The target is the protein-export chaperone SecB from Lactobacillus.

Target sequence: MTVINFLGYSVNKMLLEQKEPVVQNKQTKIEVKQHFNVRYNVQDNKANVILSYNVDKDAPFKLDVELVGHFSFNVDEDAGNRGFNYYLQTNAVAIMFPYLRQVLTTLTALTNTMTPVILPTINIAELLKSTKQDQ

Starting binder sequence: SPYALAQERAPAIIRDEDGNVLARVRGIFADILATVFLEYALSEDYILVDVEFENGSRAEVEVIREVDSDDEDNFDVTVHFILRFDLAPDQ

Computed backbone of the complex, before any changes:
């Protein structure tokens, strides 16, 4: 009954390195640059989706995480004829995102840092429902 | 305090550059960023929005979609979030 199958994931990279002393609480203007990457190659009815997150290199810490998810496509279940790419960019990302958040949350929590920069947390199913209702 | 920033409270209003309301969001600040990401970042090349929090704090969120590859067999897209916070004085 599923259009795509999630065959498992792994963490390829998990890096946190504090480069500077913890930033004090007195700052009122704060800039944060974050980068999310989604990439994959499709071969037949399989794809390895790489989902990664990092902060800019001039940040006071180095944070870089990469997950790889393995997916297969059931073309006969694609009643809407959306194609594998559609489900990889939507469903596969939604499946992998909670794992990425868990790794990021765990890494940042372990530093016991006082910095005000906390990584986003997402409940994708809840946010999707809320967004539709608020429109 | 660091906890105050990390748990910046809702509700918040997200507006485009012309001041039109794009969304009203309930939840912590991270949920606001996720909403911007999910609704806009994978489908738009550039978004600039303002976030106004109930406590008077503000954030400008600049979202840039960079496509390295998007063809039949290959996909490689990066979304850059540039967040500029301006915290209320009594934070």
């Amino acid at each position: 009954m599923t259009v795509i199958n999630f065959l498992g994931y792994s963490v390829n990279k998990m890096l946190l390195e504090q480069k500077e002393p913890v930033v004090q609480n007195k700052q009122t203007k704060i800039e944060v640059k974050q980068h999310f990457n989604v990439r994959y190659n499709v071969q037949d009815n399989k794809a390895n989706v790489i989902l990664s997150y990092n902060v800019d290199k001039d940040a006071p810490f180095k944070l870089d995480v990469e997950l790889v998810g393995h997916f297969s496509f059931n073309v006969d279940e694609d009643a809407g004829n959306r194609g594998f790419n559609y489900y990889l960019q939507t469903n596969a990302v939604a499946i992998m995102f909670p794992y990425l958040r868990q790794v990021l949350t765990t890494l940042t929590a372990l530093t016991n840092t006082m910095t005000p920069v906390i990584l986003p947390t997402i409940n994708i199913a809840e946010l999707l429902k809320s967004t539709k209702q608020d429109q | 305090s660091p906890y105050a920033l990390a748990q910046e409270r809702a509700p918040a209003i997200i507006r485009d550059e012309d001041g039109n309301v794009l969304a009203r969001v309930r939840g912590i600040f991270a949920d606001i960023l996720a909403t911007v990401f999910l609704e806009y970042a994978l489908s738009e090349d550039y978004i600039l929005v303002d976030v106004e929090f109930e406590n008077g704090s503000r954030a400008e969120v600049e979202v840039i979609r960079e496509v390295d590859s998007d063809d039949e067999d290959n996909f490689d897209v990066t979304v850059h979030f540039i967040l500029r916070f301006d915290l209320a004085p009594d934070q």

All structures and binding outcomes here come from computational prediction rather than measurement.

## Mutant 1

The binder changes E39R, H80R and I82L are strongly disfavored by the calculation relative to the starting design. The binder's fifth strand pairs with a target strand, and from there His80 hydrogen-bonds to and rests against target His35, while Ile82 lies against target Glu31 and Lys33. Glu39, in the binder's second helix, has no lasting contact. The mutant cannot be placed reliably, so disruption of the strand contacts is only a plausible explanation.

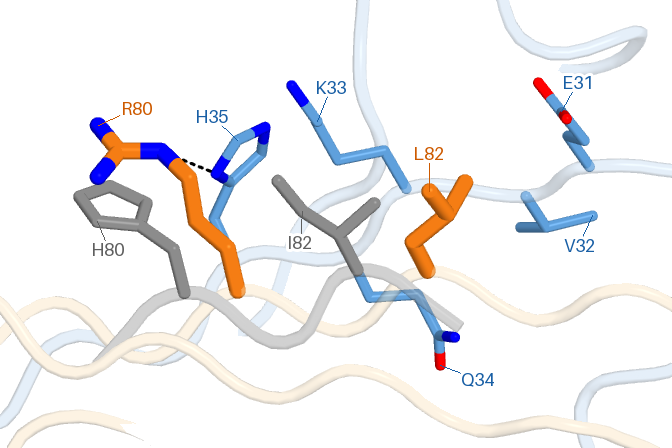
H80R and I82L beside target Glu31, Lys33 and His35, with old side chains gray, new ones orange and target residues blue. Only one of the repeated predictions is pictured each time, with dashes for its possible hydrogen bonds; the description keeps to bonds found in a majority of the models.

## Mutant 2

With E39N, D73I and H80N, the binder is predicted to bind much more weakly, again without a dependable pose. Binder Asp73, in the loop before the fifth strand, originally shares a backbone hydrogen bond with target Val42. Both mutants so far remove the histidine facing target His35, which suggests that it matters, though neither isolates it. The starting design remains the running best.

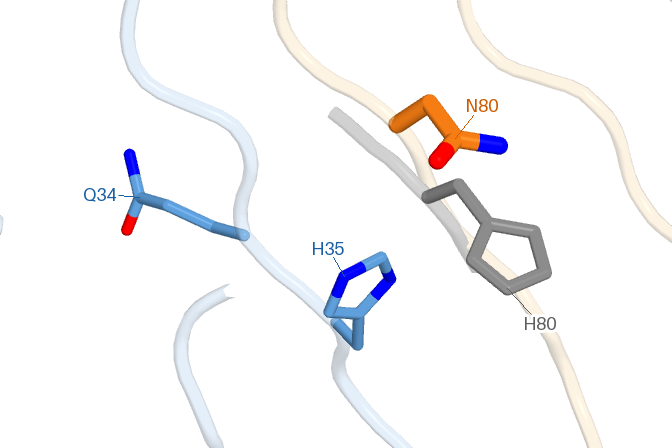
H80N near target Gln34 and His35, with the mutant overlaid on the earlier pose.

## Mutant 3

The combination of L33Q, F37L and V79I is favored by the calculation and becomes the running best. Binder Ile79 keeps the backbone bond to target Phe36 and, being one carbon larger, reaches target Leu127, which binder Leu38 releases. In the second helix, Gln33 only grazes target Pro120, and Leu37 gives up the contact with target Phe36. Added nonpolar packing from the strand may outweigh these losses, but the three changes cannot be separated.

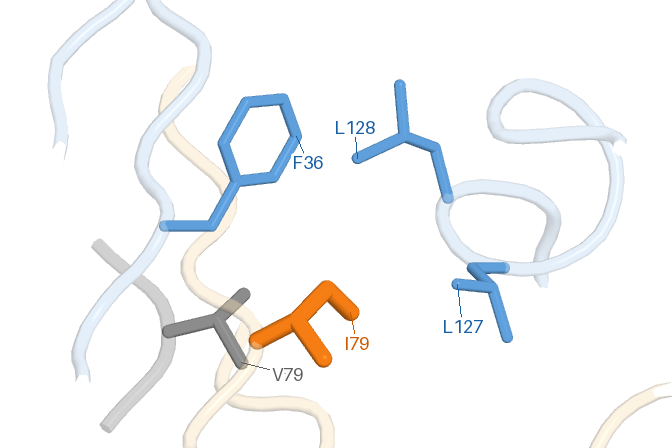
V79I with target Phe36, Leu127 and Leu128.

## Mutant 4

A23E, F75P and L87P give weaker predicted binding than the running best. Proline has no backbone amide hydrogen to donate, and the binder loses its backbone bonds from position 75 to target Tyr40 and from position 87 to target Thr28. Bonds to target Asn41 and Val42 also disappear, suggesting that the strand frays around Pro75. Binder position 23, in the second strand, stays clear of the target.

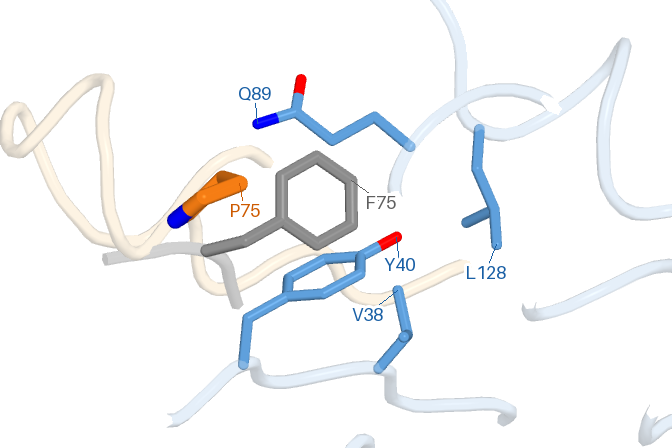
F75P among target Val38, Tyr40 and Gln89.

## Mutant 5

The calculation strongly disfavors D73W, V77A and I79G, finding no trustworthy placement. In the running best, binder Val77 and Ile79 touch target Leu128 and Leu127, respectively. Alanine and glycine remove much of that hydrophobic bulk, and glycine is a poor strand former. Either effect could undermine the pairing, as could the large tryptophan in the preceding loop.

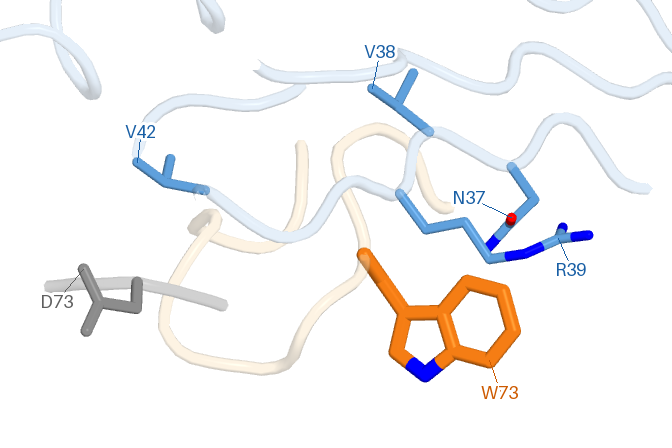
D73W with target Arg39 and Val42, the mutant superimposed on the earlier pose.

## Mutant 6

Q7P, F75R and L83N leave predicted binding about the same and are not carried forward. Unlike proline, binder Arg75 preserves the backbone bond to target Tyr40; it also lies against Tyr40 and Gln89 and bonds to the target's Leu128 backbone. Binder Asn83 adds a hydrogen bond to the backbone of target Val32. The pose shifts, and the first helix trades Gln7's contact with target Thr115 for others, so gains may offset losses.

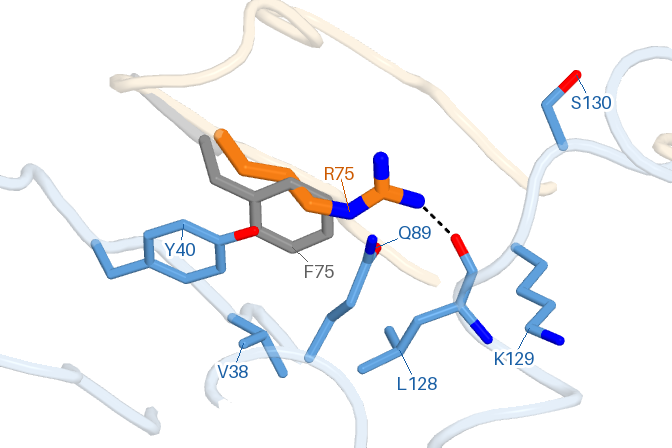
F75R with target Tyr40, Gln89 and Leu128.

## Mutant 7

The calculation is indifferent to Y40F, S43A and I82M, so the running best stands. In the binder's second helix, Phe40 gains a nonpolar contact with target Leu127, while Ala43 loses serine's faint touch on target Thr131. On the strand, Met82 keeps target Lys33 but lets go of Glu31. These small exchanges appear to balance.

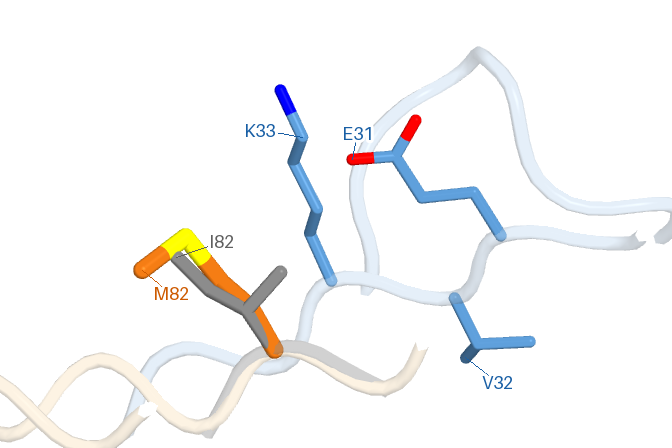
I82M opposite target Glu31, Val32 and Lys33.

## Mutant 8

The mutant carrying P11R, L83N and L87P is predicted to bind more tightly and becomes the running best. Binder Asn83 retains the backbone pairing with target Val32, adding packing and another hydrogen bond there. Binder Pro87 sacrifices a backbone bond but nestles against target Gln27, Thr28 and Lys29. Arg11, in the binder's first strand, makes no persistent contact.

The pose shifts, bringing binder Pro2, Tyr3 and Gln7 against target Val32, Met114 and Thr121, respectively, while bonds to target Asn41 and Lys129 lapse. This engagement of the first helix may explain the gain. L83N and L87P each appear earlier in mutants that do not improve, so the credit belongs to the combination.

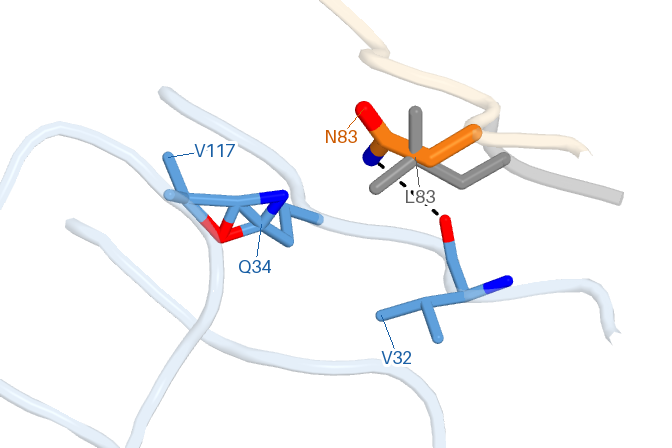
L83N beside target Val32, Gln34 and Val117.

## Mutant 9

L42F, I79V and F81Y are disfavored against the new running best. Locally, little looks amiss: Phe42 in the binder's second helix adds target Val38, binder Tyr81 adds packing on target Gln34, and binder Val79 keeps its backbone bond. However, the pose moves and binder Tyr3 leaves target Val32, Pro60 and Met114. The bulkier side chains may gain their contacts at the first helix's expense.

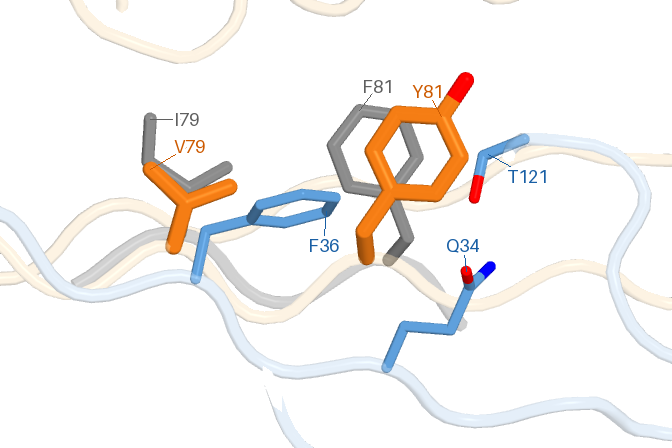
F81Y and I79V with target Gln34, Phe36 and Thr121.

## Mutant 10

Predicted binding weakens with A34V, F85V and A88D. Binder Val85 still pairs with target Ile30 but lacks the phenyl ring's reach to target Val32. Val34, in the second helix, touches target Pro120 as well as Phe97, while Asp88 in the binder's tail stays free. The binder shifts and loses contacts with target Met114, Ile118 and Thr121, perhaps through crowding at position 34, lost bulk at 85, or both.

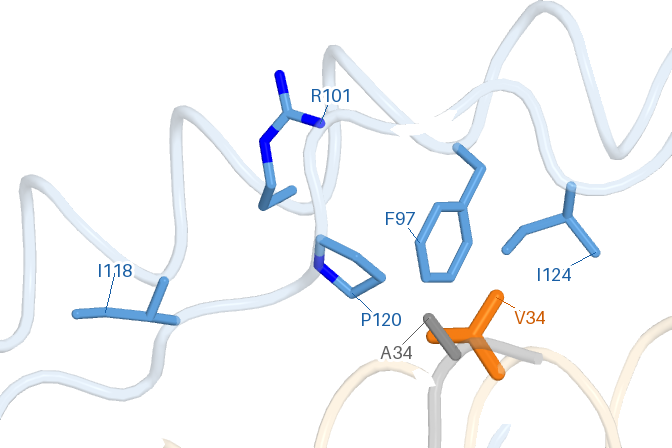
A34V near target Phe97, Ile118 and Pro120.

## Mutant 11

Q7N, I79L and P87R make no appreciable difference to predicted binding and are not kept. Binder Leu79 rests on target Phe36, and binder Arg87 restores the backbone bond to target Thr28 while adding a bond to Gln27. Against that, binder Asn7 loses target Thr121, and the salt bridge from binder Asp86 to target Lys29 breaks. New hydrogen bonds seem to bring little when others are traded away.

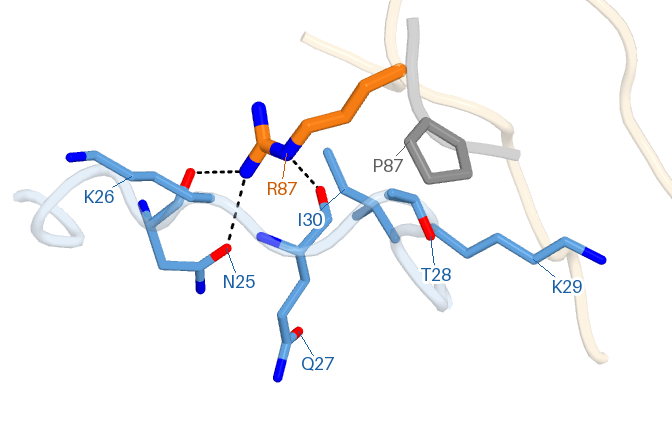
P87R alongside target Gln27, Thr28, Lys29 and Ile30.

## Mutant 12

With D31T, D76L and A88L, the binder is expected to bind more weakly. Neutral Thr31, in the second helix, cannot reproduce aspartate's salt bridge to target Arg101. On the strand, Leu76 exchanges a hydrogen bond to target Asn37 for packing on Arg39, and binder Leu88 finds no partner. Binder Leu38 also leaves target Val93 and Ala94. Either lost aspartate could contribute to the decline.

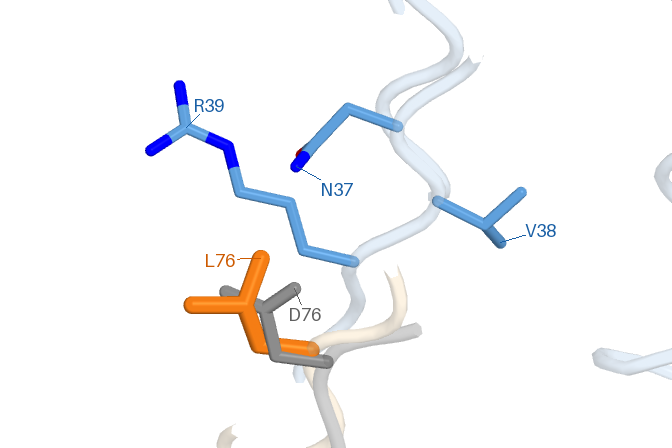
D76L opposite target Asn37, Val38 and Arg39.

## Mutant 13

N74A, D76Q and R84W, all on the fifth strand, are heavily disfavored by the calculation. Binder Arg84 forms a salt bridge with target Glu31 and lies along Lys29, whereas uncharged tryptophan merely brushes that lysine. The binder adopts a different pose, with its Ala74 against target Arg39 and its Gln76 against target His35 and Asn37. The original polar side chains may help hold the strands in alignment.

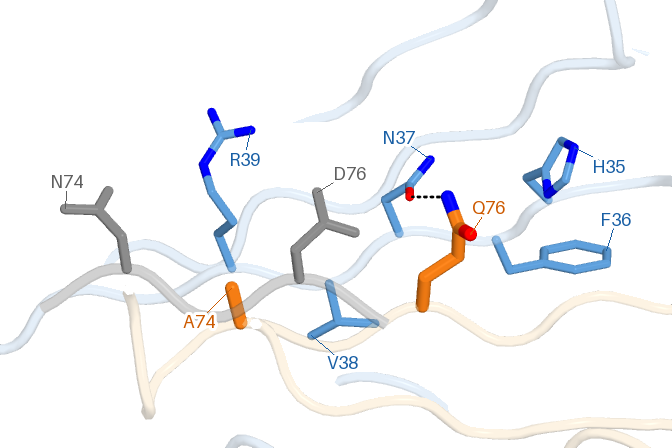
D76Q and N74A with target His35, Asn37 and Arg39, the old binder overlaid on the new pose.

## Mutant 14

T78V, P87I and A88K come out level with the running best in the calculation and are set aside. Binder Val78 lacks the hydroxyl that bonds to target Asn37, but binder Ile87 regains the backbone bond to target Thr28 and touches Ile30. Binder Lys88 has no stable partner. The threonine's hydrogen bond appears dispensable, at least in this combination.

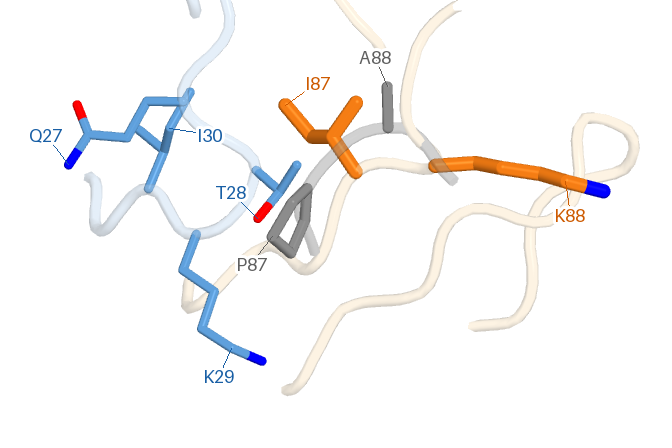
P87I and A88K near target Gln27, Thr28 and Ile30.

## Mutant 15

Predicted binding is essentially unchanged by Q7P, E39R and A88N, and the running best stays. Binder Pro7 loses target Thr121, while binder Asn88 picks up target Gln27. Binder Arg39 remains out of contact. Its tolerance here suggests that the strand changes, H80R and I82L, are the likelier cause of the first mutant's large loss.

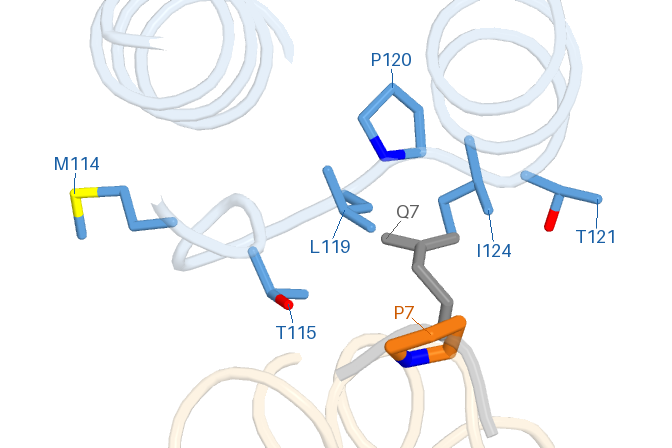
Q7P with target Met114, Pro120 and Thr121.

## Mutant 16

A4D, Q7E and A88D are neither favored nor disfavored by the calculation, and none is retained. The added negative charges form no salt bridges: binder Asp4 skims target Met114 as alanine does, binder Glu7 loses target Thr121, and binder Asp88 stays unengaged. The contact from position 7 again seems expendable.

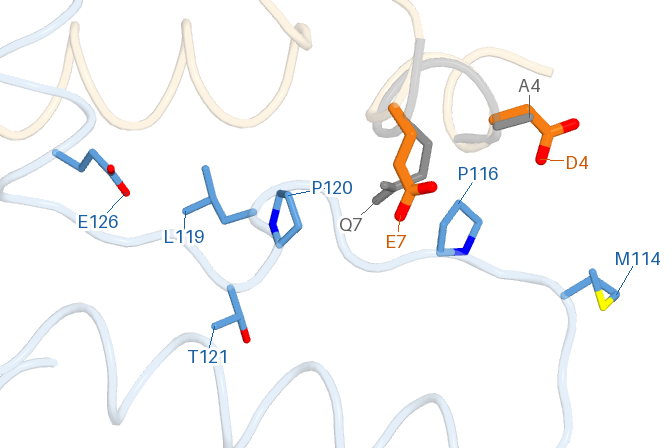
Q7E and A4D near target Met114 and Thr121.

## Mutant 17

A34S, D73G and F81L lead to far weaker predicted binding. Polar Ser34 in the binder leaves target Phe97 for Pro120, and flexible Gly73 loses the backbone bond to target Val42. Binder Leu81 keeps both target partners, Gln34 and Phe36. As the pose shifts, the salt bridge from binder Asp31 to target Arg101 also breaks. Loosening the helix and the strand's entry together could account for the size of the loss.

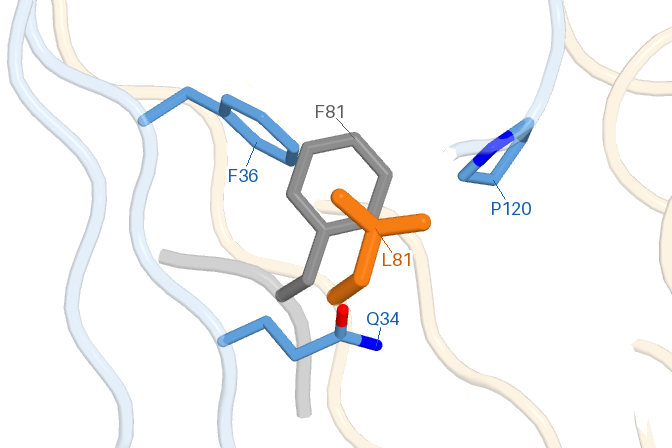
F81L with target Gln34, Phe36 and Pro120.

## Mutant 18

The calculation disfavors Y3R, E8F and A30I. Binder Tyr3 sits in a largely nonpolar patch formed by target Val32, Pro60, Phe61, Met114 and Thr115, and charged arginine holds none of those contacts. The pose shifts, and binder Pro2 also loses target Ile30 and Val32. Binder Ile30 keeps target Ile118 but not Leu119, and Phe8, in a binder loop, adds no contact. Release of the first helix is a likely, though unisolated, cause.

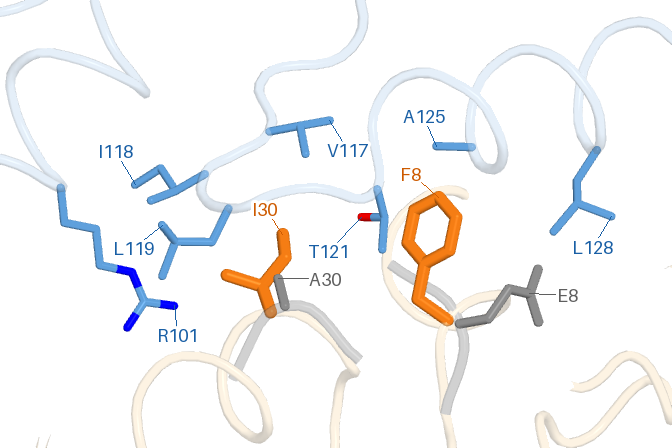
A30I and E8F with target Ile118, Leu119 and Thr121.

## The resulting design

The overall best is mutant 8, which carries P11R, L33Q, F37L, V79I, L83N and L87P and is predicted to bind far more tightly than the starting design.

Final binder sequence: SPYALAQERARAIIRDEDGNVLARVRGIFADIQATVLLEYALSEDYILVDVEFENGSRAEVEVIREVDSDDEDNFDVTIHFINRFDPAPDQ

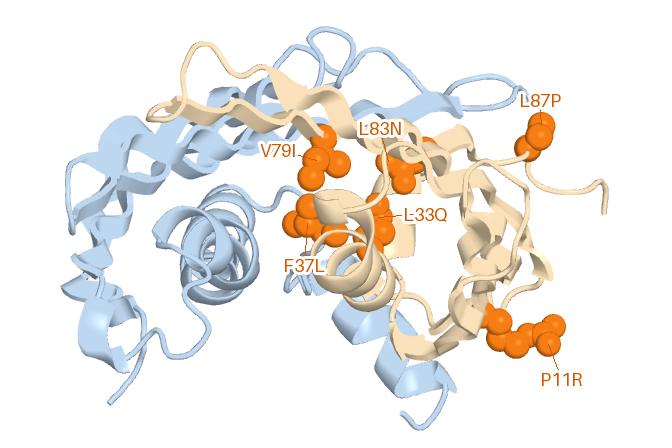
The whole final complex, with the target pale blue, the binder pale orange and side chains that differ from the start as orange spheres.

The predictions favor a binder whose backbone, from position 73 to 85, pairs along the target from Val42 to Ile30. On that stretch they favor substantial aliphatic residues at 77 and 79, and phenylalanines at 81 and 85 against target Phe36 and Val32. Polar partners complete the pairing: binder Asp76 with target Asn37, binder His80 with target His35, binder Asn83 with the target's Val32 backbone, and binder Arg84 with target Glu31. Position 75 accepts phenylalanine or arginine, both of which preserve its backbone bond.

The binder's helices supply the rest. The favored arrangement has Pro2 against target Ile30 and Val32, an aromatic residue at 3 beside target Phe61 and Met114, and an acid at 31 facing target Arg101. Small alanines at 30 and 34 meet target Ile118 and Phe97, and leucines at 37, 38 and 42 cover the target helix bearing Val93 and Phe97. Binder positions 7, 87 and 88 tolerate varied chemistry.

Because every mutant combines changes, these preferences are inferences. The predictions argue against proline at 75, glycine at 73 or 79, replacing His80 or Tyr3, removing the salt bridges to target Glu31 and Arg101, and adding bulk that gains a local contact while displacing the helices.